The binder covered a mostly helical surface of a bacterial restriction endonuclease subunit S. Isoleucine, leucine and aromatic side chains lined much of this patch, with polar and charged residues among them and loops at its margins. All structures and binding outcomes described here came from computer prediction, with no experimental measurement.

Target sequence: MTDDLPFYIPDLWQWAKIKDILQINPRNSLENNLKVSFVPMLLIDNGYSGKHTDEVRLWKQVKNGFTHFKENDVGIAKITPCFENRKSTIFKNLRNGYGAGTTELHILRTYDDTILPQYLLAYIKSNLFIEKGKQNFIGVVGQQRIGRTYIENLYLPIPPLQEQQRIADQIDVIFTQLDAIISSLL

Starting binder, a 66-residue minibinder: MNEEKLKKFKEAAEAGESSDTLEKLFEEAVEDGGNDPLDLLAILAENGNPEAAIDIIFKFPHLIFR

A model of the two together, with the target as the first chain:
């Protein structure tokens, strides 16, 4: 544990570096004619929904030159302004369970029974994550992004799985309330 | 329930006060005021402060999940 952790956490929680508990930017090895989901940046919702849509492609069309992901991977747009607009999602309902998309994603894949994707996405949506990321942009104005090394060395607060679920559930309540308010204004 | 602490929190949320201010007032409203933390989180969401609500959940799980 370092002395400069982001905030105090309960005794049963632990801080862990992302690289120590998640797979970062994994690659798929699939048959060329498999239908998969293709998800460009435009099809990833910004804000708090955590949702996306897709287009169908053959794997051979998208296996090179794009970021790979599979069902339940968490995707984070790494480039301004998509990063600070919270273009992040859990990949769901992918054609045959796999996909590829914009090169401007960092993909975080959970190991079974360690980190819930819903909990991970909830933290990714937080101002704790977004504001620290903005302070660590690299590159030229208008093309600044979060580097892989930065993501690898970020500390994530890790509660027991039951607490991860409670946190994710409470954040879903907040998002549902916000969606209801926005809908009533339209 | 301490109505004074709740009122202070609600006014700060409506005014769009900083996350630091809202976090301190949240803690006071729960610990000193005995207010339901879930009601306070709903107030933040209703006033367009989802960032503060999310951060409070990560910073104060001991107040929210009892």
């Amino acid at each position: 544990m370092t002395d400069d952790l982001p905030f105090y956490i309960p005794d049963l929680w632990q801080w862990a570096k992302i690289k120590d508990i998640l797979q970062i930017n994994p690659r798929n090895s699939l048959e060329n004619n498999l239908k998969v989901s293709f998800v460009p940046m435009l099809l990833i919702d910004n804000g708090y929904s955590g949702k996306h849509t897709d287009e169908v492609r053959l794997w051979k069309q998208v296996k090179n030159g794009f970021t790979h992901f599979k069902e339940n991977d968490v995707g984070i747009a790494k480039i301004t302004p998509c990063f600070e607009n919270r273009k992040s999602t859990i990949f769901k309902n992918l054609r045959n369970g796999y996909g590829a998309g914009t090169t401007e994603l960092h993909i975080l894949r959970t190991y079974d029974d360690t980190i819930l994707p819903q909990y991970l996405l909830a933290y990714i949506k937080s101002n704790l994550f977004i504001e620290k990321g903005k302070q660590n942009f690299i590159g030229v104005v208008g093309q600044q992004r979060i580097g892989r090394t930065y993501i690898e060395n970020l500390y994530l607060p890790i509660p027991p799985l039951q607490e991860q679920q409670r946190i994710a559930d409470q954040i879903d309540v907040i998002f549902t309330q916000l969606d209801a308010i926005i809908s009533s204004l339209l | 329930m301490n109505e004074e602490k709740l009122k202070k929190f609600k006014e700060a949320a409506e005014a769009g006060e900083s996350s630091d201010t809202l976090e301190k007032l949240f803690e006071e409203a729960v610990e000193d005021g005995g207010n339901d933390p879930l009601d306070l989180l709903a107030i933040l969401a209703e006033n367009g402060n989802p960032e503060a609500a999310i951060d409070i959940i990560f910073k104060f799980p001991h107040l929210i999940f009892r």

Helix 4 of the starting binder supplied most of the interface. Its Ile54, Ile57 and Phe58 lay against the target's helices, and its Asp55 hydrogen-bonded to the backbone of target Asn127 and Leu128. Helix 3 and the loop after helix 4 added contacts around them. Each candidate was made from, and compared with, the incumbent, the best design up to that point.

Candidate 1 carried E51R. Binder Glu51, in helix 4, had only grazed target Tyr48, Arg86 and Asn127. The result was a far poorer predicted binder, and the starting design remained the incumbent. No reliable pose emerged, so the new contacts could not be read. One plausible cause was that the edit placed a long, positively charged side chain near the like charge of target Arg86.

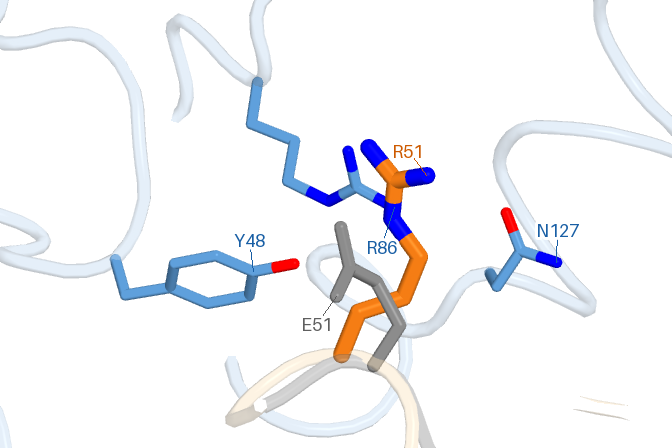
E51R beside target Tyr48, Arg86 and Asn127, with the old side chain in gray, the new one in orange and the target's residues in blue. Each close-up shows one of several predicted models, with close polar atoms joined by dashes; the text goes by what most predictions agree on, which may be fewer bonds.

Candidate 2 combined P50G/I57L, both in helix 4. Binder Pro50 had rested on target Tyr48 and Leu178, and binder Ile57 on target Ile167, Gln170, Ile171 and Ile174. This design was expected to be a weaker binder and was dropped. Gly50 only brushed Ile174 and Leu178, while Leu57 retained just Ile171. Elsewhere, binder Leu41, Glu46 and Phe58 lost their contacts with target Gln170, Ile181 and Ile167, respectively. Binder Glu51 gained a hydrogen bond to target Tyr48, and binder Phe65 reached target Trp13. Thinner hydrophobic packing probably outweighed those gains, though the cost could not be assigned to either edit.

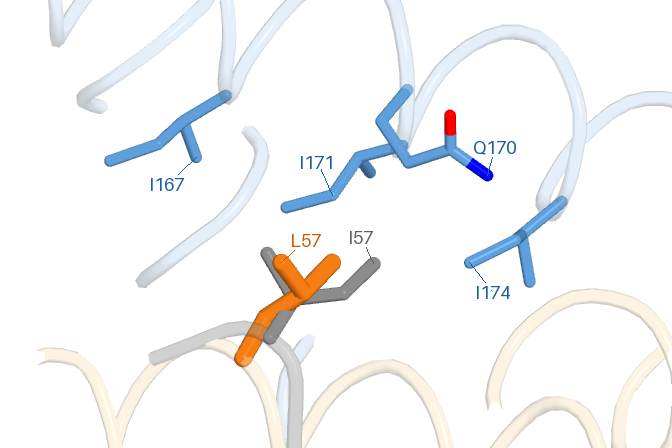
I57L with target Ile167, Gln170, Ile171 and Ile174.

Candidate 3 made the single edit I57V, at the same isoleucine that lay across target Ile167, Gln170, Ile171 and Ile174. It was a better predicted binder and became the incumbent. Val57 packed on Ile167 and Ile171, so the gain did not come from wider contact. Valine keeps isoleucine's branching next to the backbone but is one carbon smaller, which may have let the helix settle more comfortably against the target.

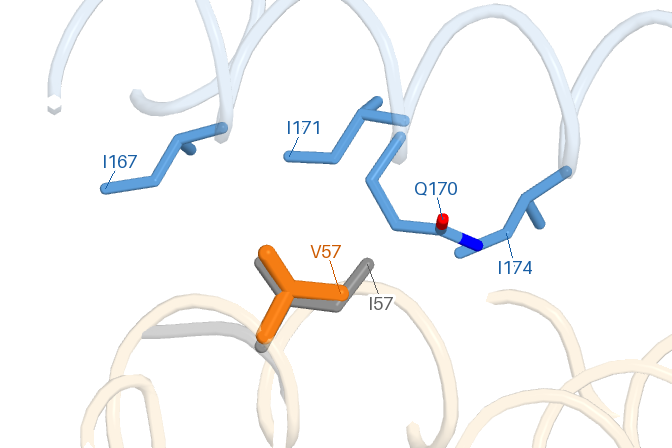
I57V among target Ile167, Gln170, Ile171 and Ile174.

Candidate 4 introduced L41Y in helix 3, where binder Leu41 had leaned on target Gln170. A much weaker binder was expected from this change, and it was not kept. Tyr41 still touched Gln170, but binder Glu46 came away from target Ile181, Lys59 from target Phe7, and Phe65 from target Gln170. Such scattered losses suggested that the larger ring had shifted the way the whole binder sat.

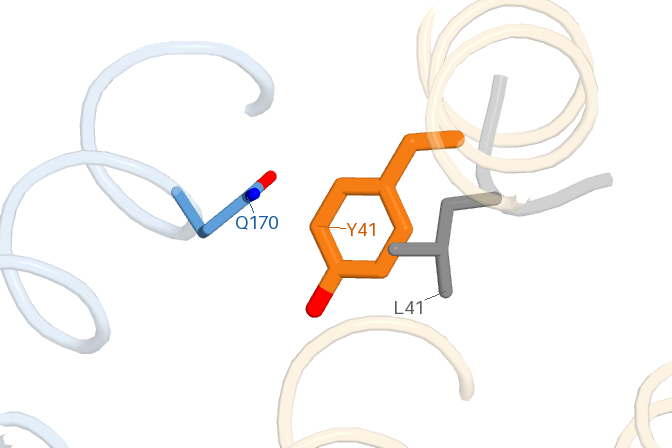
L41Y next to target Gln170.

Candidate 5 carried L38K, also in helix 3. In the incumbent, binder Leu38 made only glancing contact with target Gln170. The edit gave a better predicted binder, and Lys38 joined Val57 in the new incumbent. The lysine was just as marginal a partner for Gln170, so the contacts did not explain the gain. A charged side chain may simply have suited a position at the rim, close to solvent.

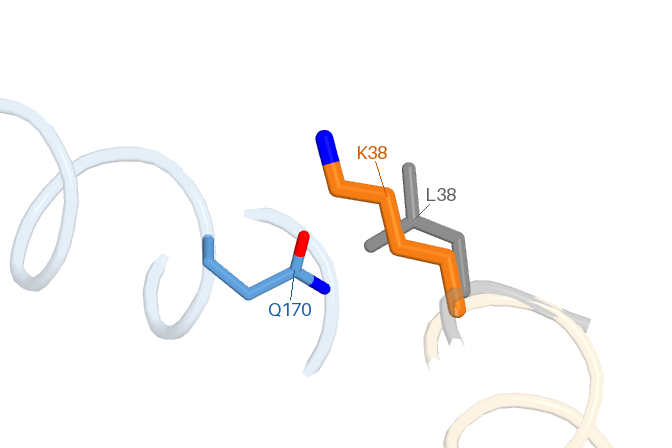
L38K near target Gln170.

Candidate 6 paired V57D/P61H. Binder Val57 now touched target Ile167, Gln170 and Ile171, and binder Pro61, in the loop after helix 4, sat against target Pro10 and Trp13. Together the edits made a far poorer predicted binder, leaving the incumbent in place. Asp57 kept Ile167 and Gln170 but lost Ile171. His61 gave up Pro10, packed on Trp13, Glu163 and Ile167, and hydrogen-bonded to Glu163, while binder Phe65 lost target Ile167 and Gln170. Burying a carboxylate among isoleucines was a likely penalty, although the altered loop could also have contributed.

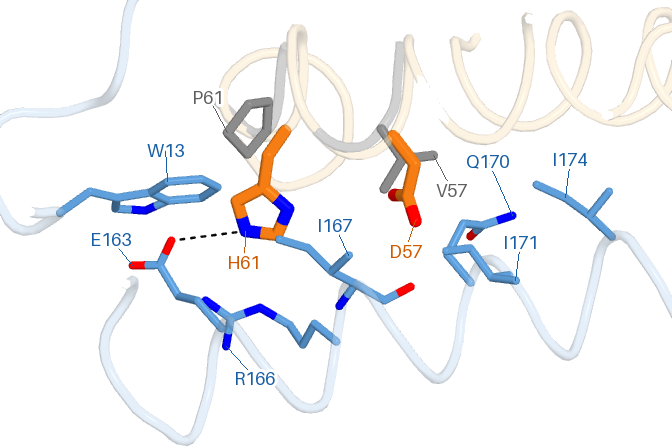
V57D/P61H with target Trp13, Glu163, Arg166, Ile167, Gln170, Ile171 and Ile174.

Candidate 7 applied V57Y to the valine seated on target Ile167, Gln170 and Ile171. It was expected to be a much weaker binder and was set aside. Tyr57 hydrogen-bonded to Gln170 and packed on both it and Ile171, but no longer on Ile167. Binder Phe58 lost target Leu128 and Ile167, and binder Leu41 lost target Gln170. The ring seemed too large for a site where valine had outdone isoleucine, and the new hydrogen bond apparently could not make up for the disturbed neighbors.

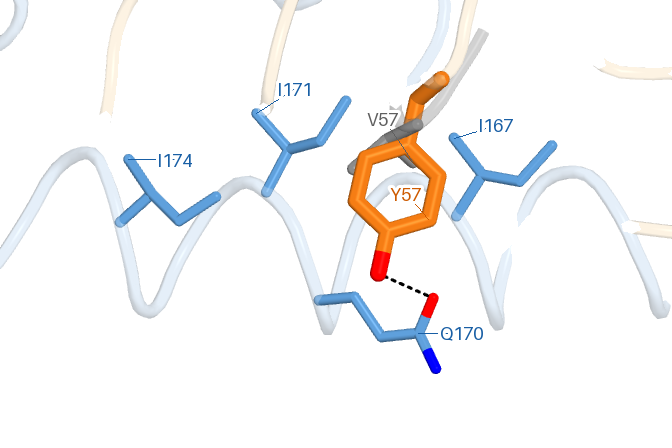
V57Y against target Ile167, Gln170, Ile171 and Ile174.

Candidate 8 joined A53R/I54V in helix 4. Binder Ala53 had contacted target Ile174, and binder Ile54 had reached target Tyr48, Ser126 and Phe175. The pair produced a far poorer predicted binder, and neither edit was carried forward. Arg53 stayed on Ile174 and added a hydrogen bond to target Gln177. Val54 kept Ser126 and Phe175 and picked up Ile171 and Ile174, but lost Tyr48. Binder Phe65 gained target Glu163, whereas binder Leu41 and Pro61 parted from target Gln170 and Pro10. Crowding by the arginine or the valine's shorter reach might each have displaced the helix, and this candidate could not separate them.

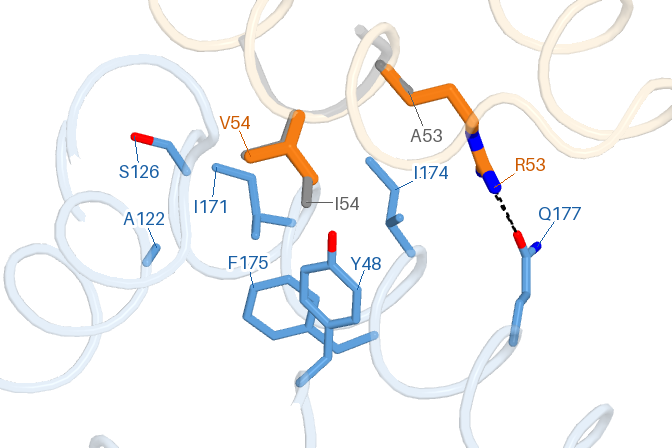
A53R/I54V with target Tyr48, Ala122, Ser126, Ile171, Ile174, Phe175 and Gln177.

Candidate 9 carried V57L/F58Y. Alongside binder Val57 and its contacts with target Ile167, Gln170 and Ile171, binder Phe58 had filled a pocket formed by target Tyr119, Ala122, Tyr123, Ser126, Leu128, Ile167 and Ile171. The candidate was expected to be a far weaker binder than the incumbent, which stood. The complex could not be placed with confidence. Leucine may have fitted poorly at 57, or the tyrosine hydroxyl may have lacked room and a partner in the largely nonpolar pocket.

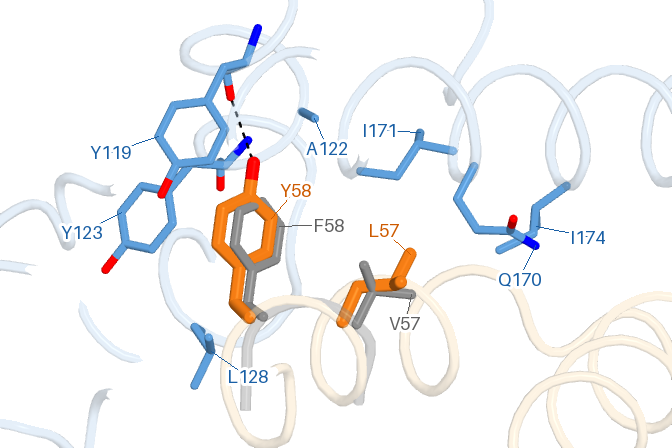
V57L/F58Y with target Tyr119, Ala122, Tyr123, Leu128, Gln170, Ile171 and Ile174.

Candidate 10 made the edit E51N. In the incumbent, binder Glu51 lay against target Asn127. This was a comparable predicted binder, so the glutamate stayed. Asn51 preserved the Asn127 contact and formed hydrogen bonds to target Tyr48 and Arg86, without any net benefit. Taken with the arginine result, this suggested that the position needed compatibility with Arg86 more than it needed a negative charge.

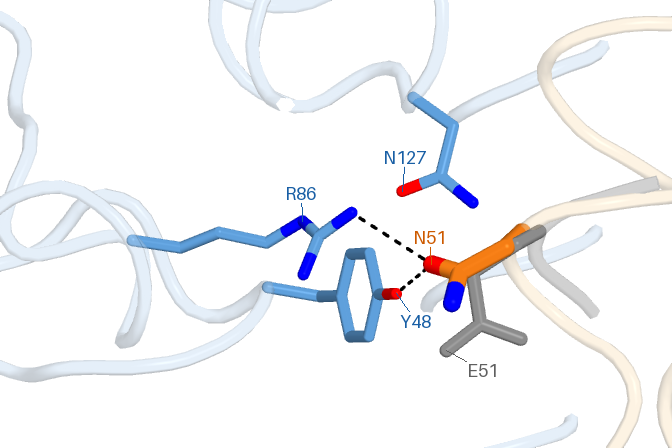
E51N beside target Tyr48, Arg86 and Asn127.

Candidate 11 introduced L41S at the helix 3 leucine that packed on target Gln170. The edit yielded a poorer predicted binder and was discarded. Ser41 scarcely reached Gln170 and Ile174. With serine apparently too short and tyrosine too bulky, a medium-sized nonpolar side chain seemed the best match here.

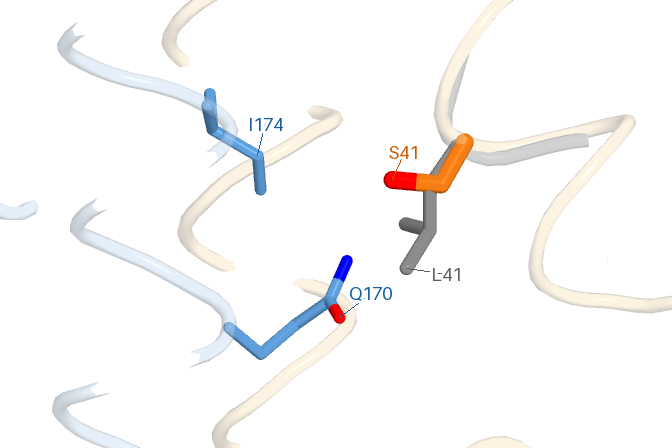
L41S near target Gln170 and Ile174.

Candidate 12 carried A53G, removing the methyl group that binder Ala53 set against target Ile174. It was expected to be neither a stronger nor a weaker binder to any clear degree, and the incumbent kept its alanine. Gly53 made only faint contact with Ile174, while binder Glu51 gained a hydrogen bond to target Tyr48. Either the methyl contributed little or the new bond offset its loss.

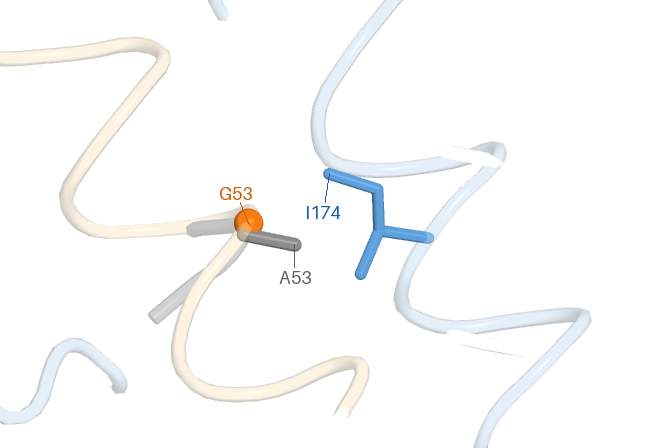
A53G opposite target Ile174.

Candidate 13 combined L41S/F58W, changing the binder leucine on target Gln170 and the binder phenylalanine in the pocket around target Tyr119, Tyr123 and Ile171. A far poorer predicted binder resulted, with no trustworthy pose, and the incumbent was retained. L41S alone had been less costly, so the tryptophan probably added to the damage, perhaps because its double ring overfilled the pocket.

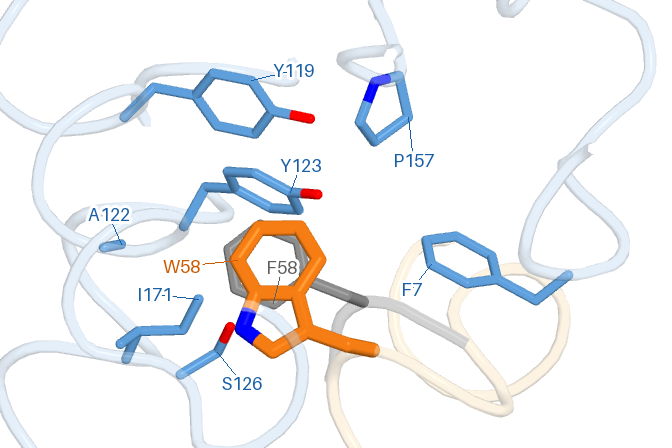
F58W with target Phe7, Tyr119, Ala122, Tyr123, Ser126, Pro157 and Ile171.

Candidate 14 made the edit F65A in the binder's terminal loop, where Phe65 had covered target Arg166, Ile167 and Gln170. The design was expected to be a much weaker binder and was not adopted. Ala65 merely skimmed target Glu163 and Arg166. Despite its place near the end of the chain, the ring appeared to be an anchor, shielding Ile167 and lying along the nonpolar stems of the neighboring side chains.

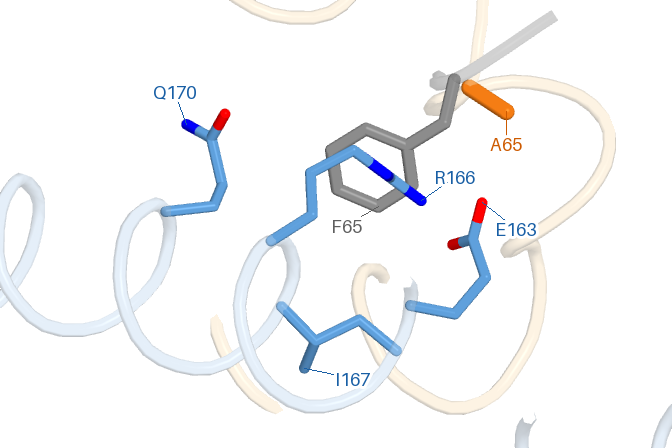
F65A with target Glu163, Arg166, Ile167 and Gln170.

Candidate 15 carried P50V/F60H. In the incumbent, binder Pro50 packed on target Leu178, while binder Phe60, in the loop after helix 4, had no persistent contact with the target. This was a better predicted binder, and both edits passed into the new incumbent. Val50 packed on Tyr48 as well as Leu178, and His60 remained off the interface. Fuller packing at 50 was a plausible reason, but an indirect benefit from the more polar residue at 60 could not be excluded.

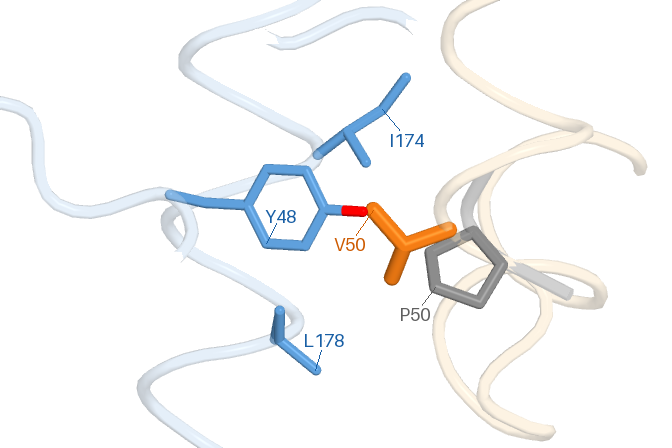
P50V with target Tyr48, Ile174 and Leu178.

That candidate was the best design overall, differing from the start by L38K/P50V/I57V/F60H. It was expected to be a far stronger binder than the starting design, and its interface was modelled with confidence, including a salt bridge between binder Glu51 and target Arg86.

Final binder sequence: MNEEKLKKFKEAAEAGESSDTLEKLFEEAVEDGGNDPKDLLAILAENGNVEAAIDIVFKHPHLIFR

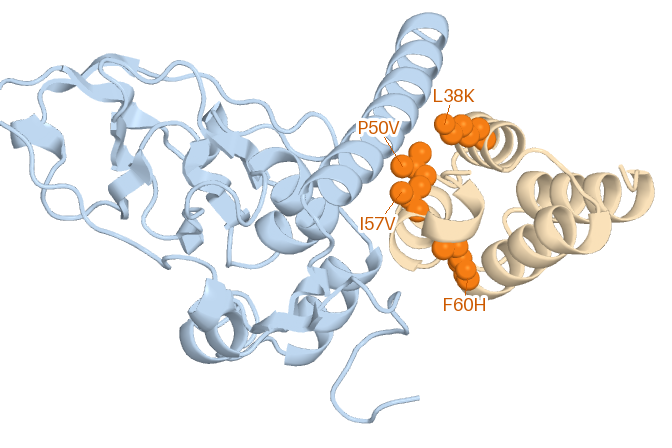
The whole final complex, with the target in pale blue, the binder in pale orange and the side chains that differ from the start as orange spheres.

For this target, the predictions favored a helix presenting closely fitted hydrophobic side chains. At its center were binder Phe58, in the pocket around target Tyr119 and Tyr123, and a small branched valine at 57, against target Ile167 and Ile171. Binder Ile54 on target Phe175 and Val50 on target Tyr48 and Leu178 extended this strip, though their edits were only tried in pairs. Around it, the predictions favored a medium-sized leucine at binder position 41 over target Gln170, a phenylalanine at 65 over target Ile167, and a small residue at 53. At the polar rim, they preferred lysine to leucine at binder position 38 and accepted glutamate or asparagine at 51, facing target Arg86. Binder Asp55 bonded to the target backbone in both the first and final designs, but was never varied.

The predictions argued against arginine at binder position 51, tyrosine at 41 or 57, and cutting back the side chains at 41 or 65. Designs with a charge at 57 or a larger ring at 58 also fared badly, always with a second edit present. New hydrogen bonds did not by themselves bring a predicted gain, and were no substitute for well-fitted nonpolar packing.